Side-chain replacements in a minibinder against a Vibrio TIR domain-containing protein

The starting design is a helical minibinder of 91 residues that rests its first and fourth helices against a TIR domain-containing protein from Vibrio. All structures and changes in binding described here are predictions, and none has been measured.

Target sequence: MEKSLRKLEDLDVSFNDYEVGPERYVRATWEMHIHRHYVLRENLSEQFIQKFNQINCSLGISLITINLGEHWEDYRWSKTLNTAIRESSYPVWIWFYGVDALRDSAYAGWLRTRLTVRRIENLRVVFVVETLDDFRAVFCDNREPFYQSTMLLQTD

Starting binder sequence: SSEMDKYERAENLFKFKVFRLVISGKFTLKEMADIAREAAKGGVPPELIISLLKYFARMRAAKDFKEFKKEFYRFLEEMREFYERREREAQ

Here is the predicted structure of the unmutated complex.
């Protein structure tokens, strides 16, 4: 059984033959190594999540959900968190909730280092941000570790 | 921050902008020129801007995504080598 996303060479010679939408998005994130994404909670509908998860499952991608706030006091030693973010032999997509915990620069710096230290080829992550203030504090402040290191997840 | 931090941020910027063109289906000369112009305004050295334009021409001429990806990653590698040299020179 093929465990990885099928290569984009299985598409025709351009992306123009795939409709703009979640399938093209998911396929391109793997082929172009776009490892980290964010989305505002308000822009994330249940319908989008279900459709996105269906596409990932059909492509053999495993889905994991982690609330970062639940690991705030012990993230360096958390088995759950550390197991999820290490390299695996099969594709994994992580939905991170509790992103306000990353207002702690030590936590954010630790996590960013783990997500970038070795080329983690089989991991993609989405930060689900509860509020615009959290988004500004974690991703838009040029003094913070995740500054200019994540991309907006395309939603409908 | 170090030159390698500058490299990582530049890499992300270009990957994200090129990715946006790919997923939108709008991979045109105008969009490529806009990316180059923004990079120049942002202080990306002229040497890398000239290289970027060369690689954009190659990516646009690619017959399939495999060739497109090859040229894109060759540019990113050239950019990494540029910043690695500056990092060594700063020590």
């Amino acid at each position: 059984m093929e465990k990885s996303l099928r290569k984009l060479e299985d598409l025709d010679v351009s992306f123009n033959d795939y409709e703009v939408g979640p399938e093209r998005y998911v396929r391109a994130t793997w082929e172009m190594h776009i490892h980290r994404h964010y989305v505002l909670r308000e822009n994330l509908s249940e319908q989008f999540i279900q459709k996105f998860n269906q596409i990932n499952c059909s492509l053999g991608i495993s889905l994991i959900t982690i609330n970062l706030g639940e690991h705030w006091e012990d993230y360096r030693w958390s088995k759950t968190l550390n197991t999820a973010i290490r390299e695996s032999s099969y594709p994994v997509w992580i939905w991170f909730y509790g992103v306000d915990a990353l207002r702690d620069s030590a936590y954010a710096g630790w996590l960013r280092t783990r997500l970038t230290v070795r080329r983690i080829e089989n991991l993609r992550v989405v930060f689900v941000v509860e509020t615009l203030d959290d988004f500004r504090a974690v991703f838009c402040d040029n003094r913070e570790p995740f500054y200019q290191s994540t991309m907006l997840l395309q939603t409908d | 921050s170090s030159e390698m931090d500058k490299y990582e941020r530049a890499e992300n910027l270009f990957k994200f902008k090129v990715f946006r063109l790919v997923i939108s289906g709008k991979f045109t000369l105008k969009e490529m020129a806009d990316i180059a112009r923004e990079a120049a305004k942002g202080g990306v050295p002229p040497e890398l801007i000239i290289s970027l334009l060369k690689y954009f021409a190659r990516m646009r001429a690619a017959k399939d995504f495999k060739e497109f990806k090859k040229e894109f990653y060759r540019f990113l590698e050239e950019m990494r080598e540029f910043y690695e040299r500056r990092e060594r020179e700063a020590q």

On binder helix 1, Phe16 lies against target Ile34 and the loop from Ser149 to Met151, while Phe19 sits among target Tyr25, Ala28, Thr29, Met32, Ile34 and Met151. Binder Val18, Val22 and Ile23 extend this nonpolar face, and Glu8 pairs with target Arg112. From helix 4, Phe65, Phe72 and Tyr73 gather around target Met32, and Lys69 forms a salt bridge with target Glu31. Each candidate is made from the best design so far, the incumbent, and compared with it.

The first candidate carries Gly25→Ala and Phe27→Leu and is favored by the calculation. Both positions lie in a binder loop. Ala25 only grazes target Val20 and Arg24, much as the glycine grazes Arg24, and position 27 has no lasting target contact with either side chain. Binder Lys69 gains a hydrogen bond to the backbone of target Glu31, but the loop's own contacts do not explain the gain. Both replacements are kept.

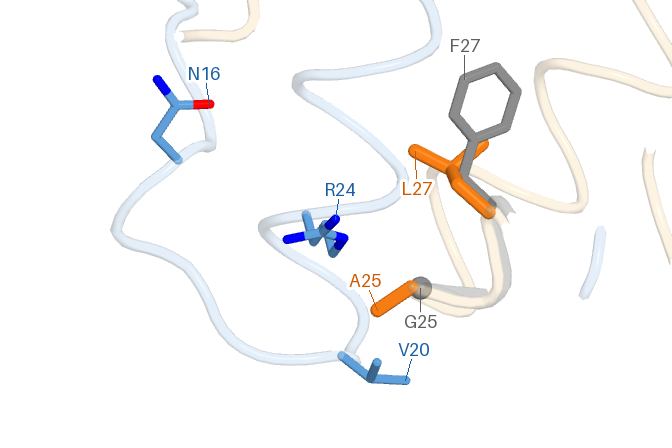
Gly25→Ala and Phe27→Leu, with old side chains in gray, new ones in orange, and target Asn16, Val20 and Arg24 in blue. Only one of the repeated predictions is pictured each time, with dashes for its possible hydrogen bonds; some don't hold up in repeat predictions, and the text doesn't count them.

With Arg9→Lys and Ser24→Gly, both in helix 1, the design is predicted to bind worse. Arg9 only brushes target Gln148, whereas Lys9 lies against target Tyr147 and near the positive Arg112, and the binder shifts. Position 24 stays at the fringe of target Val20. Charge repulsion or a helix loosened by glycine could be responsible.

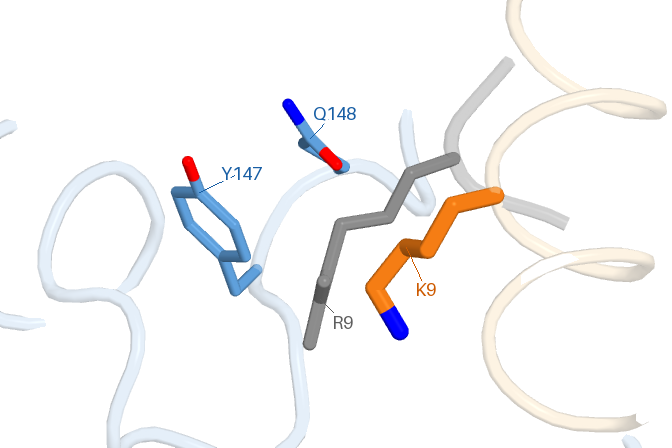
Arg9→Lys, shown with target Tyr147 and Gln148.

Lys15→Ile together with Val22→Met is strongly disfavored. Isoleucine cannot make the lysine's hydrogen bond to the backbone of target His33, and it only skims target Met32 and Ile34. Met22 retains the valine's contacts with target Phe15, Met32 and Arg24. The visible loss is therefore at position 15, although neither replacement is tested alone.

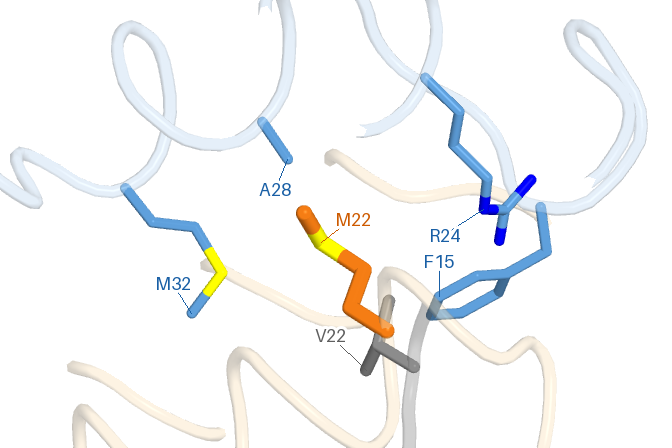
Val22→Met beside target Phe15, Arg24, Ala28 and Met32.

The calculation disfavors Asn12→Gln combined with Phe65→Tyr. The longer amide at position 12 loses the hydrogen bond to the backbone of target Gln148. Tyr65 still meets target Phe15 and Glu31 but exchanges Met32 for Asn16, and binder Lys69 loses its bond to the target Glu31 backbone. Even conservative changes appear able to upset the fit.

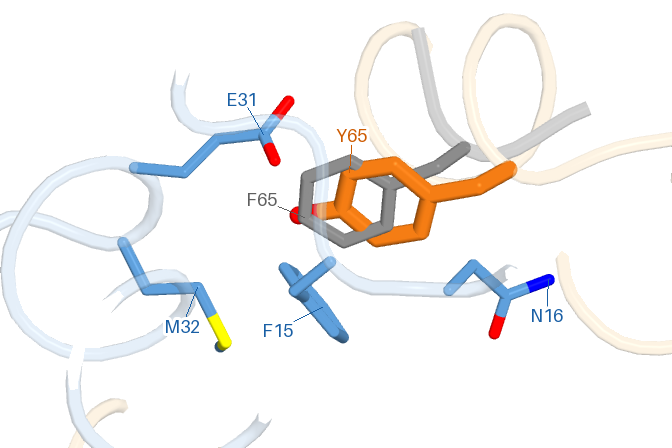
Phe65→Tyr among target Phe15, Asn16, Glu31 and Met32.

A candidate with Phe19→Tyr and Phe65→Arg is predicted to bind worse. Tyr19 hydrogen-bonds to the backbone of target Tyr25 but no longer rests on Thr29. Arg65 leaves target Phe15 and Met32 for a hydrogen bond to Ser14 and a salt bridge with Glu31, while nearby hydrogen bonds from helix 4 rearrange. The added polar contacts seem not to repay the lost nonpolar packing.

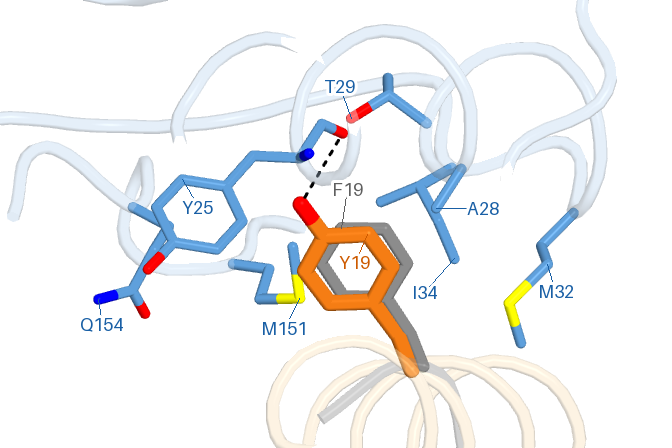
Phe19→Tyr with target Tyr25, Ala28, Thr29, Met32, Ile34 and Met151.

Pairing Phe16→Thr with Val22→Tyr is disfavored. Of the phenylalanine's target partners, the small threonine keeps only Met151, and Tyr22 lies against target Phe15, Arg24 and Ala28, away from Met32. The binder shifts, gaining backbone hydrogen bonds to target Ser14 and Asp17 but losing the polar links made by its own Glu8, Asn12 and Lys15. Less bulk at one site and more at the other may tilt helix 1.

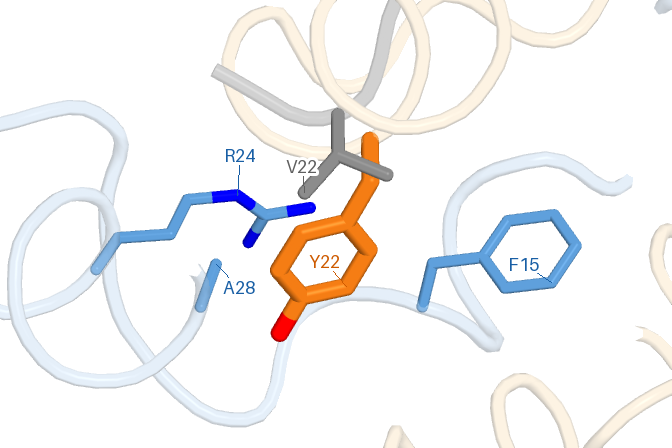
Val22→Tyr near target Phe15, Arg24 and Ala28, with the old binder laid onto the new pose.

Phe19→Arg with Ile23→Leu is predicted to bind far worse. The calculation finds no reliable placement for this binder, so its contacts cannot be read. In the incumbent, Phe19 occupies a largely nonpolar site and Ile23 leans on target Tyr25. Putting a charge into that site is a plausible cause.

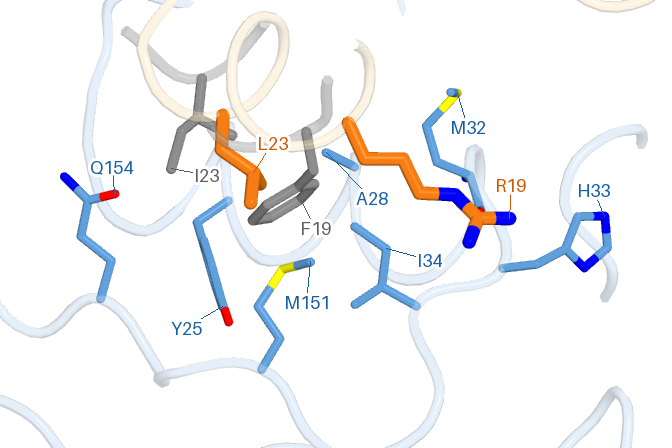
Phe19→Arg and Ile23→Leu, with target residues including Tyr25, Met32, Ile34 and Met151.

The combination of Val22→Asn and Phe65→Asn is strongly disfavored, and its position on the target is uncertain. The original side chains approach target Phe15 and Met32 from different helices. Small polar amides would be expected to cover this greasy surface poorly.

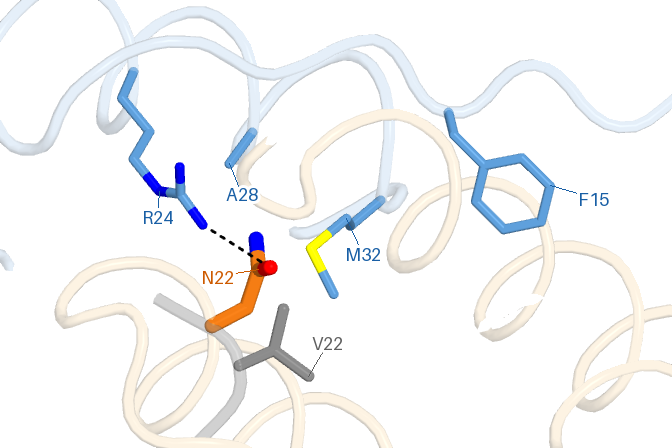
Val22→Asn, shown with target Phe15, Arg24, Ala28 and Met32.

Introducing Phe16→Ser and Phe19→Ile makes predicted binding far worse. Ser16 reaches only target Met151, giving up Ile34, Ser149 and Thr150, while Ile19 keeps most of the ring's partners but loses target Met32. New contacts from binder Arg9, Asn12 and Ile23 apparently cannot make up for removing both rings.

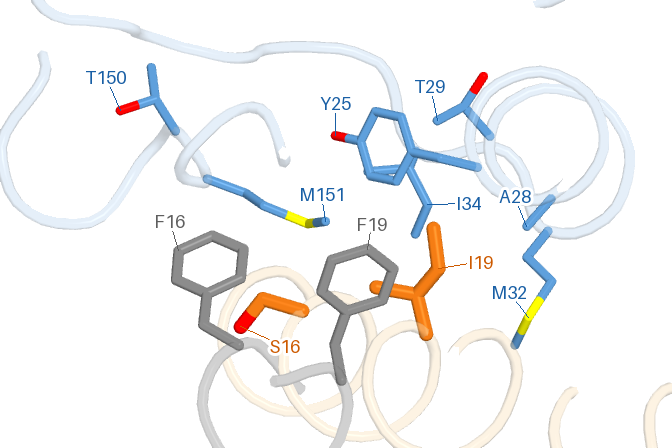
Phe19→Ile and Phe16→Ser, with target residues including Tyr25, Met32, Ile34, Thr150 and Met151.

Phe16→Ile with Ser24→Ile is strongly disfavored by the calculation. Ile24, like the serine, hardly meets target Val20. Ile16 retains only target Met151, just as threonine and serine do at this position. Hydrophobic character alone thus seems insufficient, and the breadth of the ring may be needed to span target Ile34 and the loop around Thr150.

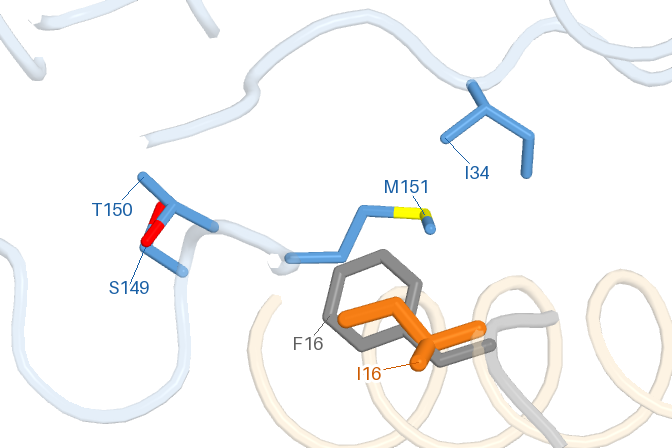
Phe16→Ile beside target Ile34, Ser149, Thr150 and Met151.

The candidate bearing Phe19→Leu and Arg20→Asn is predicted to bind far worse, and no dependable complex emerges. In the incumbent, Arg20 lies along target Met151 and hydrogen-bonds to the backbone of Leu152. Asparagine is probably too short to do the same, but this pair cannot separate that effect from the loss of the neighboring ring.

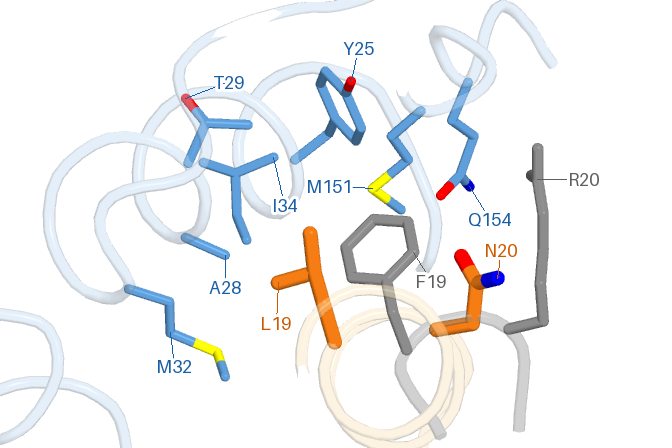
Phe19→Leu and Arg20→Asn, with target residues including Tyr25, Met32, Met151 and Gln154.

On its own, Phe19→Leu is strongly disfavored. Leucine still touches target Ala28, Met32, Ile34 and Met151, but it loses Tyr25 and Thr29, and the binder shifts. This single replacement shows that a change at position 19 is enough for a large predicted loss, probably because the smaller side chain leaves the site partly empty.

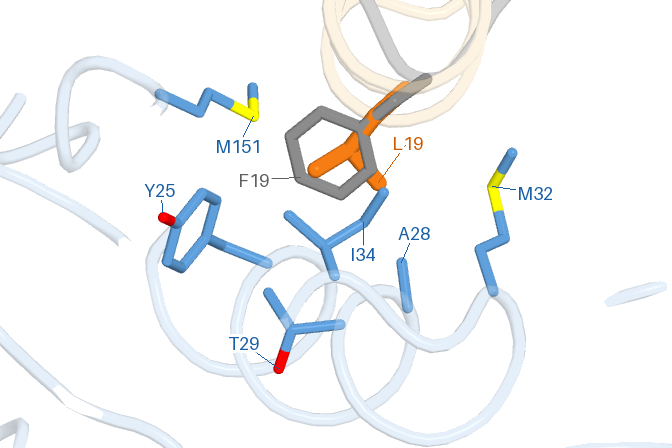
Phe19→Leu among target Tyr25, Ala28, Thr29, Met32, Ile34 and Met151.

Val22→Asp combined with Tyr73→Ser is predicted to bind far worse, and the binder cannot be placed with confidence. Aspartate brings a charge to where valine covers target Phe15 and Met32, which is likely to be costly. Serine removes a ring that lies on target His33 and whose hydroxyl reaches the Met32 backbone. The share of each is unresolved.

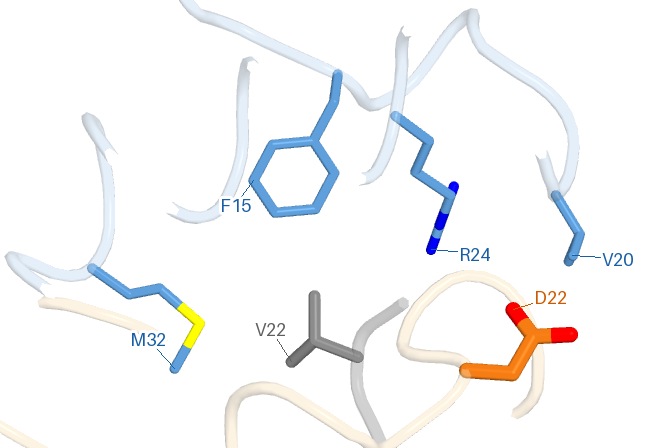
Val22→Asp near target Phe15, Val20, Arg24 and Met32, with the variant laid onto the earlier design's pose.

The single replacement Asn12→Arg is disfavored. Arginine preserves the hydrogen bond to the backbone of target Gln148, but it brings a positive charge close to target Arg112, whose salt bridge with binder Glu8 disappears. Electrostatic repulsion is the likely explanation.

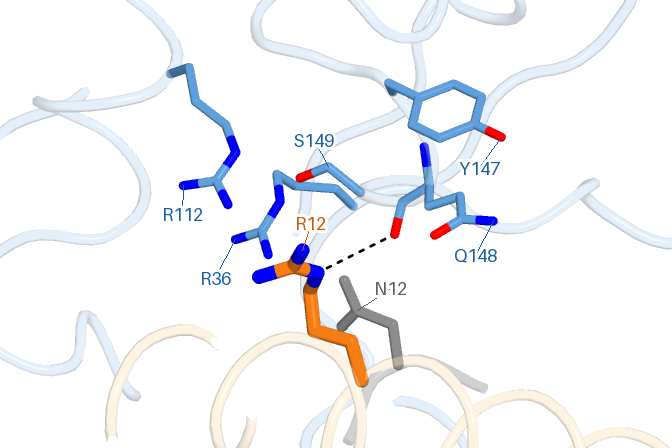
Asn12→Arg with target Arg36, Arg112, Tyr147, Gln148 and Ser149.

Tyr73→Asp, in helix 4, is predicted to bind better. The tyrosine's packing against target His33 and its bond to the Met32 backbone give way to a hydrogen bond with His33. A carboxylate is a good acceptor for a histidine side chain, and it may suit this spot better than a bulky ring. This candidate becomes the incumbent.

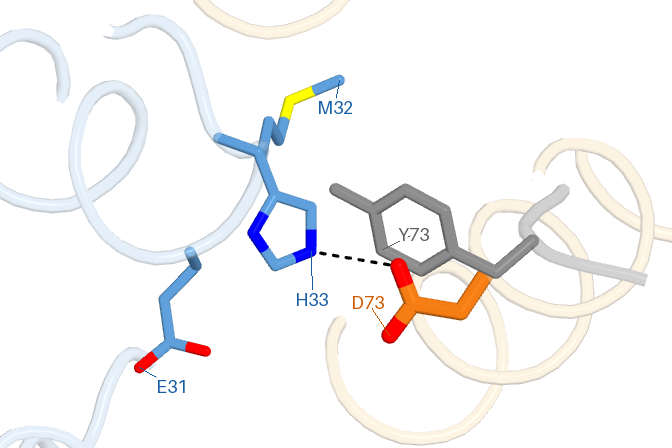
Tyr73→Asp beside target Glu31, Met32 and His33.

The calculation strongly disfavors Phe19→Leu with Asp73→His. Leu19 again loses target Tyr25 and Thr29. His73 trades the aspartate's hydrogen bond for one to the backbone of target Glu31 and rests against Met32 and His33, while binder Lys15 and Ile23 add packing. Since Phe19→Leu alone already causes a large predicted loss, little can be concluded about the histidine.

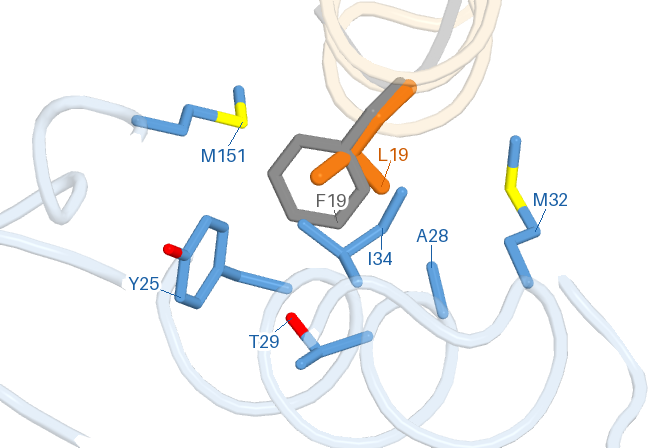
Phe19→Leu, shown with target Tyr25, Ala28, Thr29, Met32, Ile34 and Met151.

Arg37→Leu together with Phe72→Tyr is favored. Position 37, in helix 2, has no persistent contact with the target before or after. Tyr72 keeps the ring against target Met32 and adds a hydrogen bond to that residue's backbone. Gaining a polar contact without giving up packing is a plausible benefit, although an effect of Leu37 within the binder cannot be excluded. Both replacements pass into the incumbent.

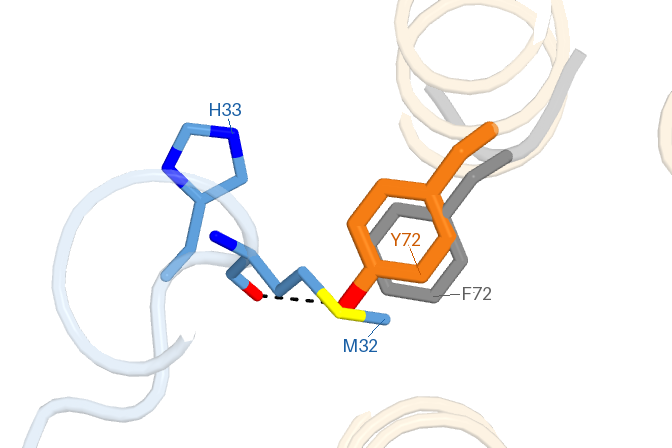
Phe72→Tyr next to target Met32 and His33.

With Arg9→Tyr and Ile23→Val, predicted binding is essentially unchanged. Either side chain at position 9 only grazes target Gln148. Val23 keeps the contact with target Tyr25 but lacks the backbone hydrogen bond that Ile23 makes to target Arg24 in the incumbent. The pair appears tolerated, and it is not carried forward.

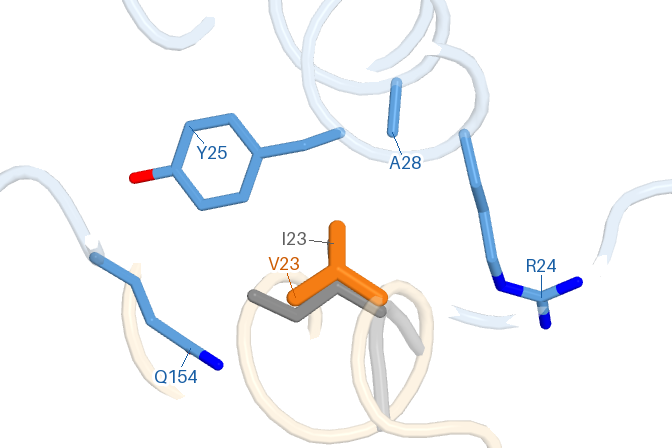
Ile23→Val with target Arg24, Tyr25, Ala28 and Gln154.

The best design overall carries Gly25→Ala, Phe27→Leu, Arg37→Leu, Phe72→Tyr and Tyr73→Asp. It is predicted to bind far better than the starting design, and its interface is modelled with confidence.

Final binder sequence: SSEMDKYERAENLFKFKVFRLVISAKLTLKEMADIALEAAKGGVPPELIISLLKYFARMRAAKDFKEFKKEYDRFLEEMREFYERREREAQ

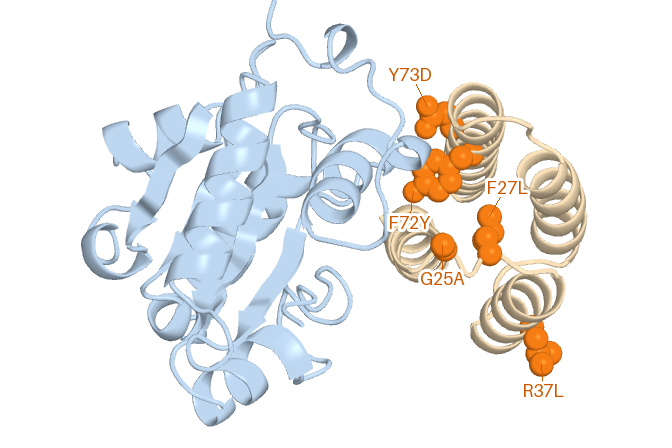
The whole final complex, with the target in pale blue, the binder in pale orange, and side chains that differ from the start as orange spheres.

For this target, the predictions favor a binder that covers the nonpolar surface formed by target Phe15, Tyr25, Met32, Ile34 and Met151 with closely fitting side chains. Phenylalanine at binder position 19 has the firmest support, since even leucine alone is strongly disfavored. Phenylalanine at positions 16 and 65 and a compact valine at 22 also appear preferred, although that evidence comes from paired replacements.

Around this core, the predictions favor well-placed polar groups. Binder Asp73 bonds to target His33, and binder Glu8 pairs with target Arg112. Binder Asn12, Lys15 and Tyr72 reach the target backbone at Gln148, His33 and Met32, respectively. Ala25, Leu27 and Leu37 belong to favored candidates but have little or no direct part in the interface. The calculation argues against shrinking the rings at binder positions 16 and 19, putting polar or charged groups at 19, 22 or 65, enlarging Val22, and bringing positive charge near target Arg112.